Fitting a nanobody to a MerR family regulator

The surface this nanobody covers is a mostly helical patch with an adjoining loop, where aromatic side chains lie among charged ones. It belongs to a MerR family DNA-binding transcriptional regulator from the FCB group of bacteria.

Target sequence: MPEFKINRVYYSISEVSKLTGVEPYVLRYWETEFEQLKPSKNKAGNRIYTNRDIKIIMMIKRLLRDEGYTIEGAKKVLRNYNPDEDPTDITIEDGKVKLSKISDPELRQDLIEIKKILELILSKL

Starting nanobody: DVQLVESGGGSVQAGGSLRLSCAASGRTSILKIMAWFRQAPGKEREFVVAIFWSNGFTSYADSVKGRFTISVDNAKDTVYLQMNSLKPEDTAVYYCAARRTVYAEGDDLDYWGLGTQVTVSS

Co-folded model of the target and the binder:
Amino acid sequence: MPEFKINRVYYSISEVSKLTGVEPYVLRYWETEFEQLKPSKNKAGNRIYTNRDIKIIMMIKRLLRDEGYTIEGAKKVLRNYNPDEDPTDITIEDGKVKLSKISDPELRQDLIEIKKILELILSKL
Amino acid sequence: DVQLVESGGGSVQAGGSLRLSCAASGRTSILKIMAWFRQAPGKEREFVVAIFWSNGFTSYADSVKGRFTISVDNAKDTVYLQMNSLKPEDTAVYYCAARRTVYAEGDDLDYWGLGTQVTVSS
């Protein structure tokens, strides 16, 4: 029987904060500004986040911190953002969210080409 | 260029109340977040409460929710922290802090006051 790895399907606000580096009070504020960030609540009334929510949080963080958008600008970008179409994978390493995909498409394509060449070379040995 | 000055600290018996003030001066129009943090002896600095200028949203740490209330006097660029039902565990130096952006990691904020002591005796 294959061994099942339990991936977290739901995360608490404390877990999301540790994983994304965004403080809980900022996450709660972002819910008030960004309509796409609407985590569910459990029976106790505590927020539960999904991997989809984490992608949205990481996108907001990138827009505001790294790309210098205003709140209004970030709202416009998020209205057109589909996390299901985002090629970036979310993995968790050392308790932090890691982006496991090369963000530079040209570099990624170059690495794919290099891998193909190396595999061809190895096959002739 | 922003300066933050806290006042209102002091000593009180458990169950009592105190009101802290944080007066902001300088280029206060660039501020997006005003917050209170506290640090007890031998402990790391911890979040208490924040208010966001864009929509007035407030968020409290669970340990103070229902007992502490943040408010703002925009005309004076002053933020208040009303602290009720004080406990000995609330004893700490309380810091006013502010940030120019709407994200924060830990206590990484742009401007900090020097702090005001709050002591709650049993």
């Amino acid at each position: 029987m294959p061994e099942f790895k339990i991936n977290r399907v739901y995360y608490s606000i404390s877990e999301v904060s540790k994983l994304t580096g965004v403080e809980p009070y900022v996450l709660r504020y972002w819910e008030t500004e960004f309509e796409q960030l609407k985590p569910s609540k459990n029976k106790a009334g505590n927020r539960i986040y999904t991997n989809r929510d984490i992608k949205i949080i990481m996108m907001i963080k990138r827009l505001l911190r790294d790309e210098g958008y205003t709140i209004e600008g970030a709202k416009k970008v998020l209205r057109n953002y589909n996390p299901d179409e985002d090629p970036t994978d979310i993995t968790i390493e050392d308790g932090k969210v890691k982006l496991s995909k090369i963000s530079d498409p040209e570099l990624r394509q170059d690495l794919i080409e290099i891998k193909k060449i190396l595999e061809l070379i190895l096959s002739k040995l | 260029d922003v300066q933050l000055v806290e006042s209102g600290g002091g000593s009180v018996q458990a169950g009592g109340s105190l009101r802290l003030s944080c007066a902001a001066s300088g280029r206060t129009s660039i501020l997006k977040i005003m917050a209170w943090f506290r640090q007890a002896p031998g402990k790391e600095r911890e979040f208490v409460v924040a208010i966001f200028w864009s929509n007035g949203f407030t968020s409290y740490a669970d340990s103070v929710k229902g007992r502490f209330t943040i408010s703002v006097d925009n005309a004076k660029d002053t933020v208040y922290l009303q602290m009720n039902s004080l406990k000995p565990e609330d004893t700490a130096v309380y810091y006013c802090a502010a940030r120019r952006t709407v994200y924060a990691e830990g206590d990484d904020l742009d401007y900090w006051g020097l702090g005001t002591q709050v002591t709650v005796s049993s």

Numbering runs sequentially along each chain, without an antibody scheme. Initially, the binder's CDR2 loop lies along target Tyr25 to Glu33, while its CDR3 loop reaches target residues including Gly21, Glu23, Trp30 and Arg65. All structures and binding outcomes here are computational estimates, and none has been measured. Each variant is built on and compared with the template, meaning the best design so far.

1. What does Arg99Asn + Leu109Phe in CDR3 do to the starting design? Prediction: The pair is expected to help binding. Binder position 99 has no lasting target contact before or after, and either side chain at 109 only grazes target Tyr25. Binder Tyr103, however, trades target Leu64 for Val22, Trp30 and Lys61, while binder Glu105 loses its salt bridge to that lysine. The benefit may therefore be indirect. Both edits enter the template.

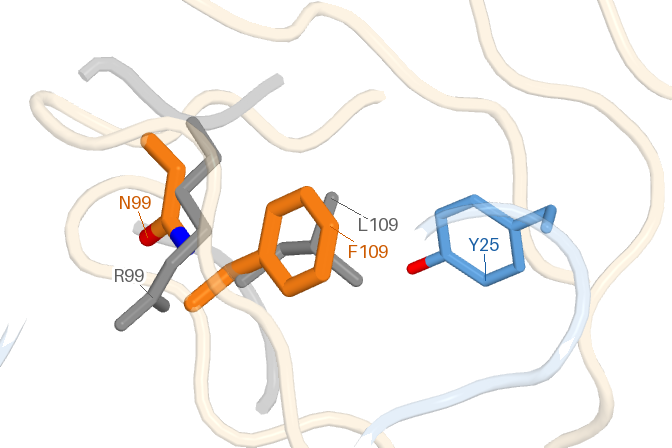
Leu109Phe and Arg99Asn are shown with target Tyr25, with old side chains in gray, new ones in orange and target residues in blue. These views use one predicted model apiece and draw its polar contacts as dashes; a bond that most other predictions lack is treated as absent in the text.

2. How does Asn55Arg + Val102Met, spanning CDR2 and CDR3, compare? Prediction: Predicted binding is weaker. Arg55 replaces a hydrogen bond to target Thr32 with packing and a salt bridge at Glu33, but nearby target Lys75 may repel it. Met102 keeps valine's contacts with target Tyr29, Ile71 and Trp30. Either edit could be responsible, and neither is kept.

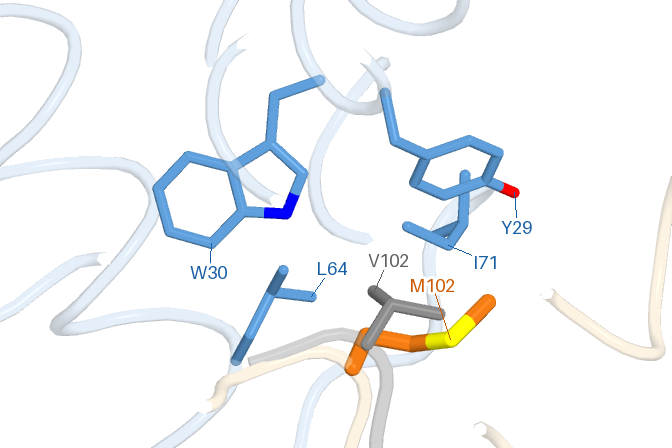
Val102Met is shown with target Tyr29, Trp30, Leu64 and Ile71.

3. What follows from Tyr103Phe + Ala104Ser in CDR3? Prediction: This variant is predicted to impair binding. Phe103 still rests against target Val22, Trp30, Lys61 and Arg65. Ser104 hydrogen-bonds to target Tyr25, whereas alanine packed against that ring and bonded backbone to backbone with target Glu23. Binder Val102 also loses its backbone hydrogen bond to target Trp30, suggesting a less well seated loop. The template stands.

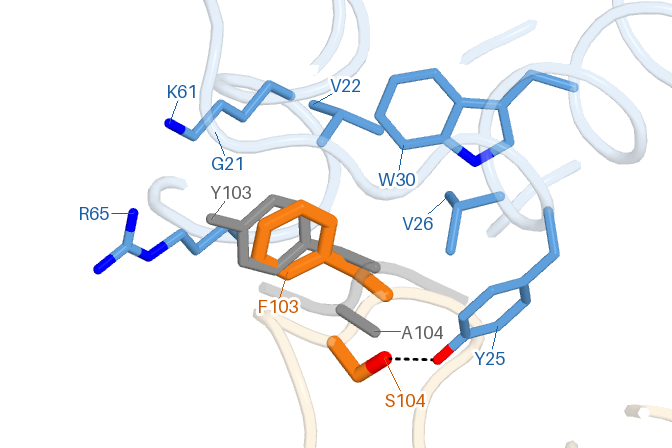
Tyr103Phe and Ala104Ser appear with target Val22, Tyr25, Trp30, Lys61 and Arg65.

4. How does Phe57Val + Glu105Leu fare? Prediction: Predicted binding is far weaker, and the pair is dropped. In the template, CDR2 Phe57 covers target Arg28, Tyr29 and Thr32, while CDR3 Glu105 touches target Gly21 and forms a salt bridge with target Lys96. The variant cannot be placed reliably, so its contacts are unknown. Valine may be too small to replace the ring, though its effect is not isolated.

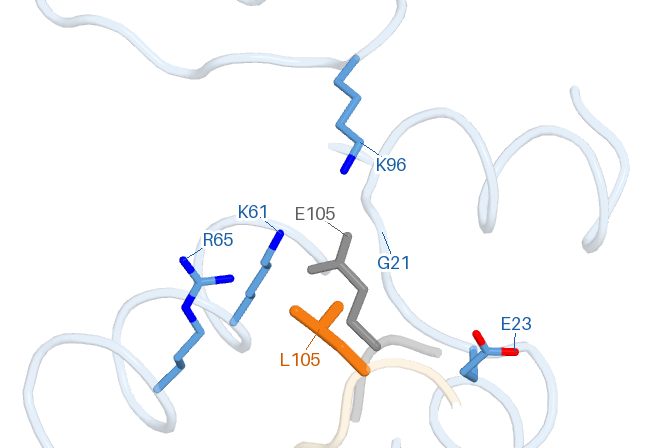
Glu105Leu is drawn with target Gly21, Glu23, Lys61, Arg65 and Lys96.

5. What is the effect of Ser54Lys + Phe109Gly? Prediction: These edits are expected to hurt binding severely. CDR2 Ser54 hydrogen-bonds to target Tyr29 and Glu33 in the template, and CDR3 Phe109 brushes target Tyr25. No dependable complex emerges afterward. A long lysine may not fit serine's place, or glycine may loosen CDR3. Both are discarded.

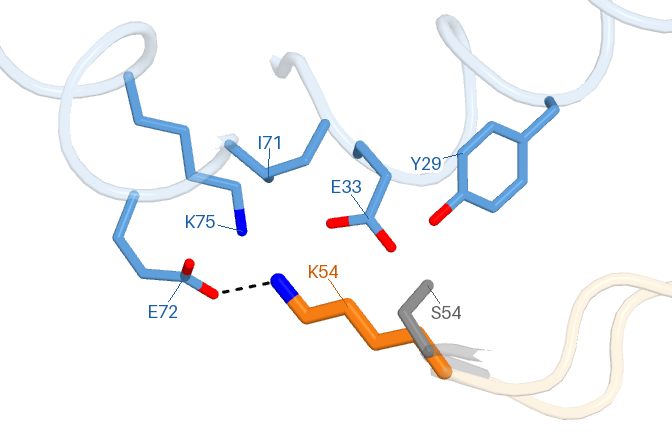
Ser54Lys appears with target Tyr29, Glu33, Ile71, Glu72 and Lys75.

6. What does Ala104Leu do by itself? Prediction: Predicted binding is about the same. This CDR3 leucine lies against target Tyr25 and adds Val26, but the backbone hydrogen bond to target Glu23 disappears. Binder Tyr103 also leaves target Val22, and binder Glu105 loses its salt bridge to target Lys96. The extra nonpolar contact may offset these losses. The template keeps alanine.

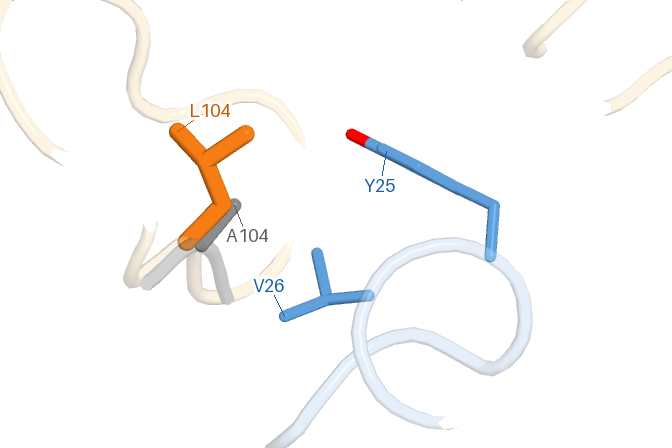
Ala104Leu is shown beside target Tyr25 and Val26.

7. How does the design respond to Phe52Glu in CDR2? Prediction: The edit is predicted to diminish binding greatly. Phe52 nestles against target Tyr25, Val26 and Tyr29, and with glutamate the binder has no trustworthy placement. Removing an aromatic ring and burying a charge against this largely nonpolar surface probably both carry a cost. Phenylalanine stays.

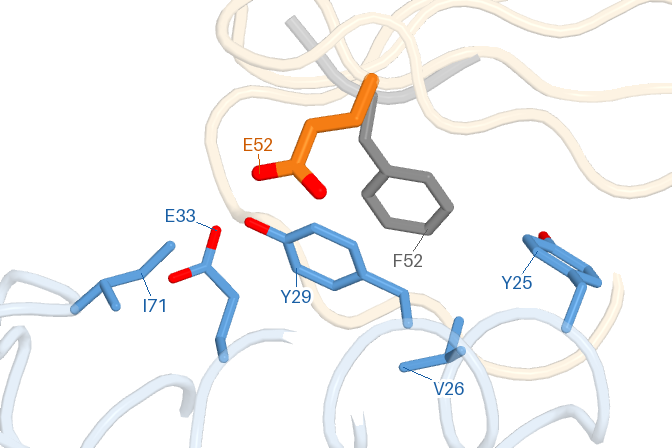
Phe52Glu, laid onto the template's pose, appears with target Tyr25, Val26, Tyr29, Glu33 and Ile71.

8. What comes of Trp53Leu + Asp107Leu? Prediction: Predicted binding is stronger, and both edits are carried forward. Neither position 53 in CDR2 nor 107 in CDR3 holds a consistent contact with the target, before or after. The contacts do not explain this gain.

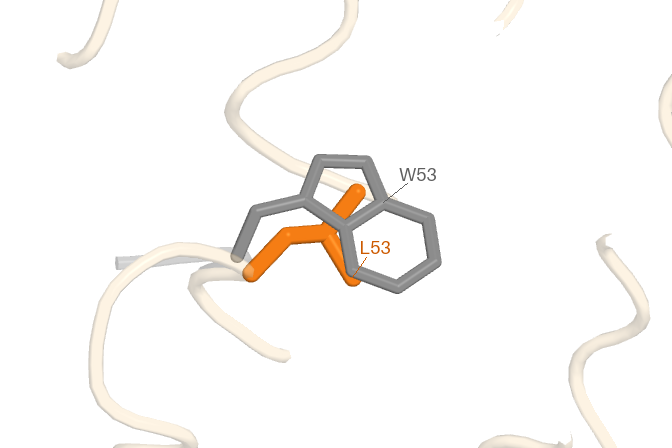
Trp53Leu is shown with no target residue close enough to draw.

9. Where does Gly106Asn in CDR3 stand against this template? Prediction: It is inferior by the score. Glycine's backbone hydrogen-bonds to target Glu23, which asparagine merely skims. Binder Val102 loses its bond to target Trp30, and binder Glu105 leaves target Gly21 while gaining a salt bridge to target Arg65. Glycine may allow a loop shape that a side chain disturbs, and it remains in the template.

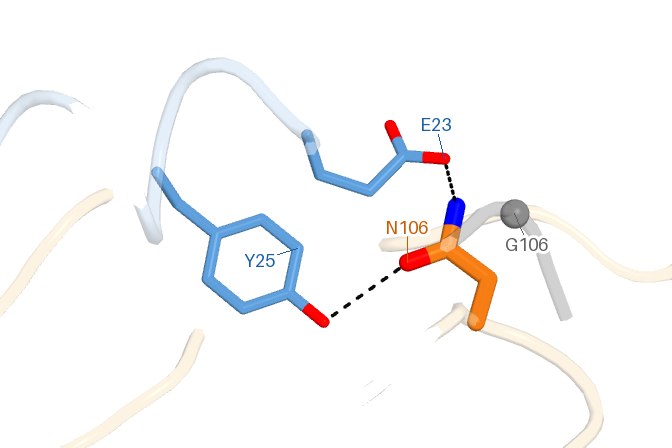
Gly106Asn is drawn with target Glu23 and Tyr25.

10. What happens with Ala104Gly + Glu105Ala in CDR3? Prediction: The pair is expected to hurt binding and is not kept. Alanine's packing against target Tyr25 fades to glancing contacts at Gly104. Ala105 scarcely reaches Tyr25 and lacks glutamate's contacts with target Gly21 and Lys96. Binder Phe52 loses target Val26, and binder Tyr103 exchanges target Lys61 for Leu64. Trimming both side chains plausibly loosens the fit.

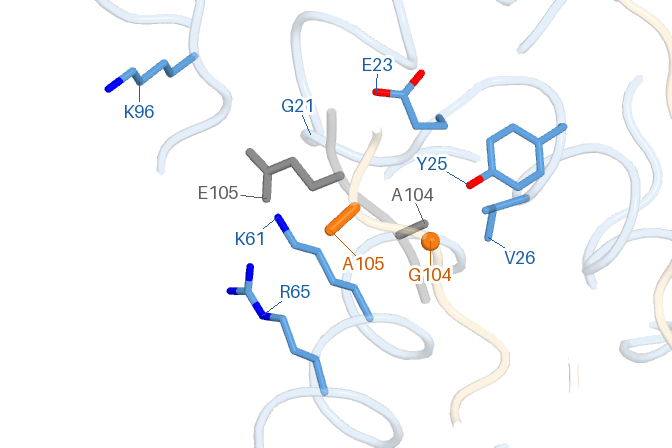
Ala104Gly and Glu105Ala appear with target Gly21, Glu23, Tyr25, Val26 and Lys96.

11. How does Phe57Tyr + Tyr103Asp compare? Prediction: Computed binding is much weaker, with no reliable bound arrangement. The first edit adds a hydroxyl to the CDR2 ring covering target Arg28, Tyr29 and Thr32. The second puts a short, charged group where a CDR3 ring meets target Val22, Trp30, Lys61 and Arg65. Losing that ring seems the likelier cause, although the pair cannot establish this. The template is unchanged.

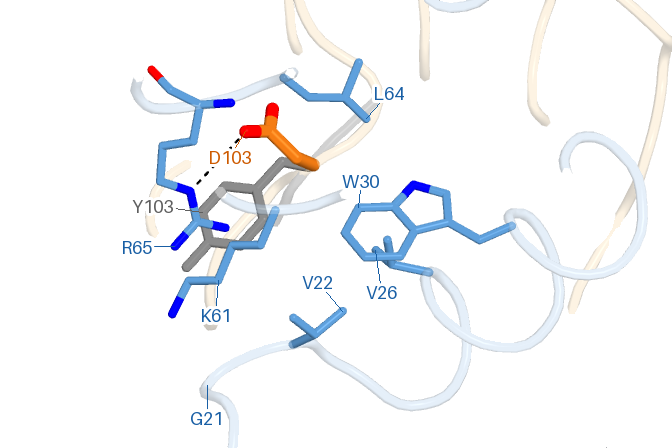
Tyr103Asp is shown among target Val22, Trp30, Lys61, Leu64 and Arg65.

12. What does Phe109Tyr in CDR3 do? Prediction: It is predicted to boost binding. Phenylalanine only brushes target Tyr25, whereas tyrosine hydrogen-bonds to it. Since the side chains differ by just a hydroxyl, that new bond is the likely source of the gain. Tyr109 joins the template.

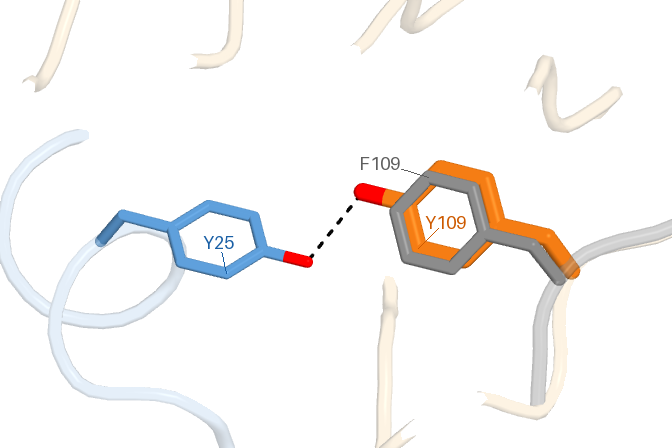
Phe109Tyr appears beside target Tyr25.

13. What results from Ser54Asp + Glu105Tyr? Prediction: The variant is superior by the score and becomes the template. In CDR2, Asp54 keeps the hydrogen bond to target Tyr29 and adds packing there, despite lying near the like charge of target Glu33. In CDR3, Tyr105 gives up the salt bridge to target Lys96 but spreads across target Gly21, Val22 and Glu23. Binder Tyr103 gains a hydrogen bond to the backbone of target Gly21. Broader coverage may outweigh the electrostatic costs, but neither edit can be credited alone.

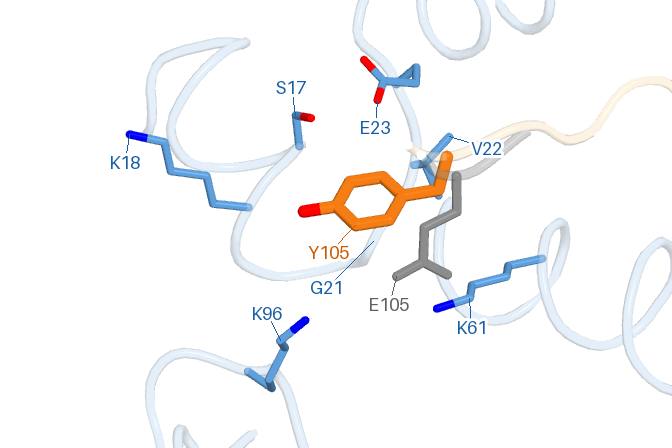
Glu105Tyr is drawn with target Ser17, Lys18, Gly21, Val22, Glu23 and Lys96.

14. How does Ala50Phe in CDR2 fare? Prediction: It is predicted to impair binding sharply. Both side chains contact target Tyr25, but with Phe50 present, binder Phe52 loses its hold on target Tyr25 and Val26. The added bulk appears to disrupt its neighbor's packing, so the template retains alanine.

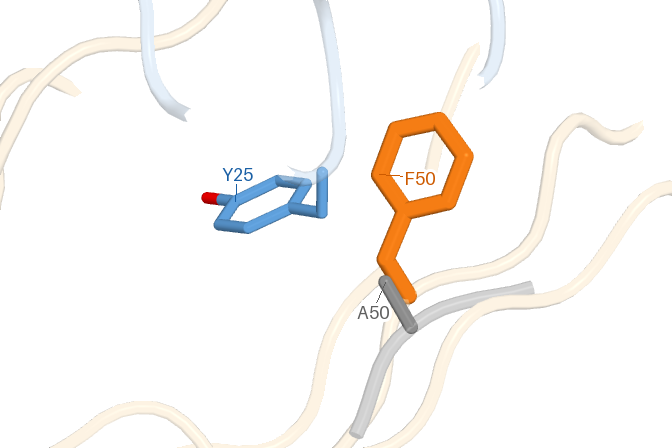
Ala50Phe is shown with target Tyr25.

15. What follows from Tyr103Glu + Tyr109Arg in CDR3? Prediction: Modelled binding is far weaker, and neither edit is adopted. In the template, Tyr103 bonds to target Gly21 and lies against Val22, Trp30, Lys61 and Arg65, while binder Tyr109 bonds to target Tyr25. The variant's placement is too uncertain to assign contacts. Flexible, charged side chains probably substitute poorly for these rings, even with positive target residues near binder position 103.

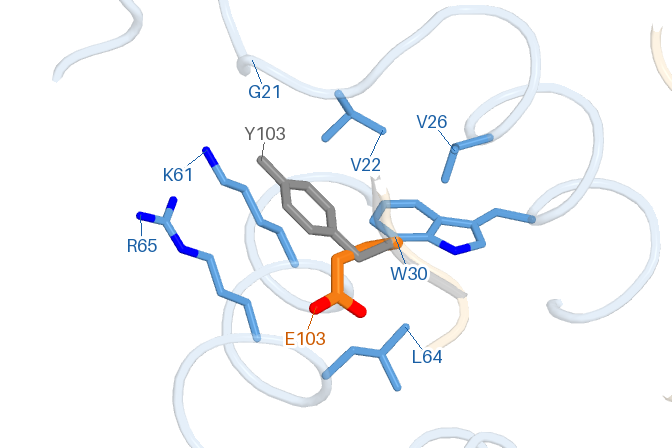
Tyr103Glu appears among target Gly21, Val22, Trp30, Lys61 and Arg65.

16. What is the effect of Ala50Lys + Phe57Tyr in CDR2? Prediction: The pair is expected to hurt binding greatly, and no convincing complex is found. Lysine brings length and charge to where alanine meets target Tyr25, and tyrosine alters the ring covering target Arg28, Tyr29 and Thr32. Crowding at binder position 50 would agree with Ala50Phe, but Phe57Tyr may also contribute. The template stays.

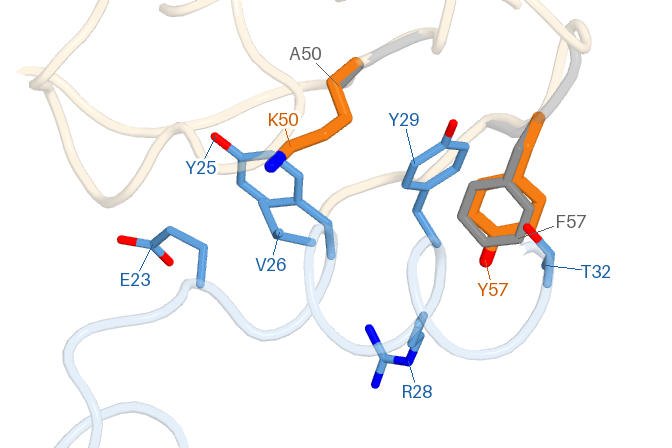
Ala50Lys and Phe57Tyr, laid onto the template's pose, appear with target Tyr25, Arg28, Tyr29 and Thr32.

The best design is variant 13, which carries Trp53Leu + Ser54Asp + Arg99Asn + Glu105Tyr + Asp107Leu + Leu109Tyr relative to the start. Its predicted binding is far stronger than the starting nanobody's, and its interface is modelled with confidence.

Final sequence: DVQLVESGGGSVQAGGSLRLSCAASGRTSILKIMAWFRQAPGKEREFVVAIFLDNGFTSYADSVKGRFTISVDNAKDTVYLQMNSLKPEDTAVYYCAANRTVYAYGLDYDYWGLGTQVTVSS

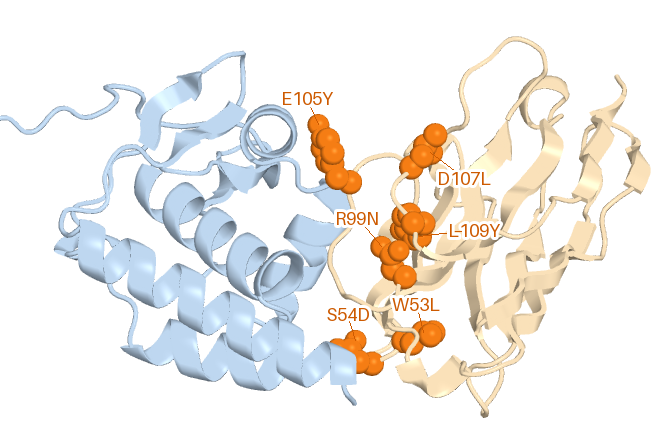
The whole final complex is shown with the target in pale blue, the binder in pale orange and side chains that differ from the start as orange spheres.

The predictions favor a binder that lays aromatic rings over this target's helices and adjoining loop. Binder Phe52 covers target Tyr25, Val26 and Tyr29, and a single edit supports its importance. Binder Phe57, over target Arg28, Tyr29 and Thr32, and binder Tyr103, beside target Trp30, also appear important, though that evidence comes from paired edits. Around target Tyr25, the favored binder residues are a small Ala50 and a hydrogen-bonding Tyr109, alongside the untested Phe47 and Ser59.

In CDR3, the predictions favor preserving the backbone hydrogen bonds from binder Val102 to target Trp30 and from binder Gly106 to target Glu23, while binder position 104 accepts alanine or leucine. Binder Asp54 and Tyr105 are favored as a pair, as are Leu53 and Leu107. The changes to avoid are bulk at binder position 50, charge in place of the interface rings, asparagine at 106, and trimming 104 and 105 together. A new salt bridge alone is no assurance of stronger predicted binding.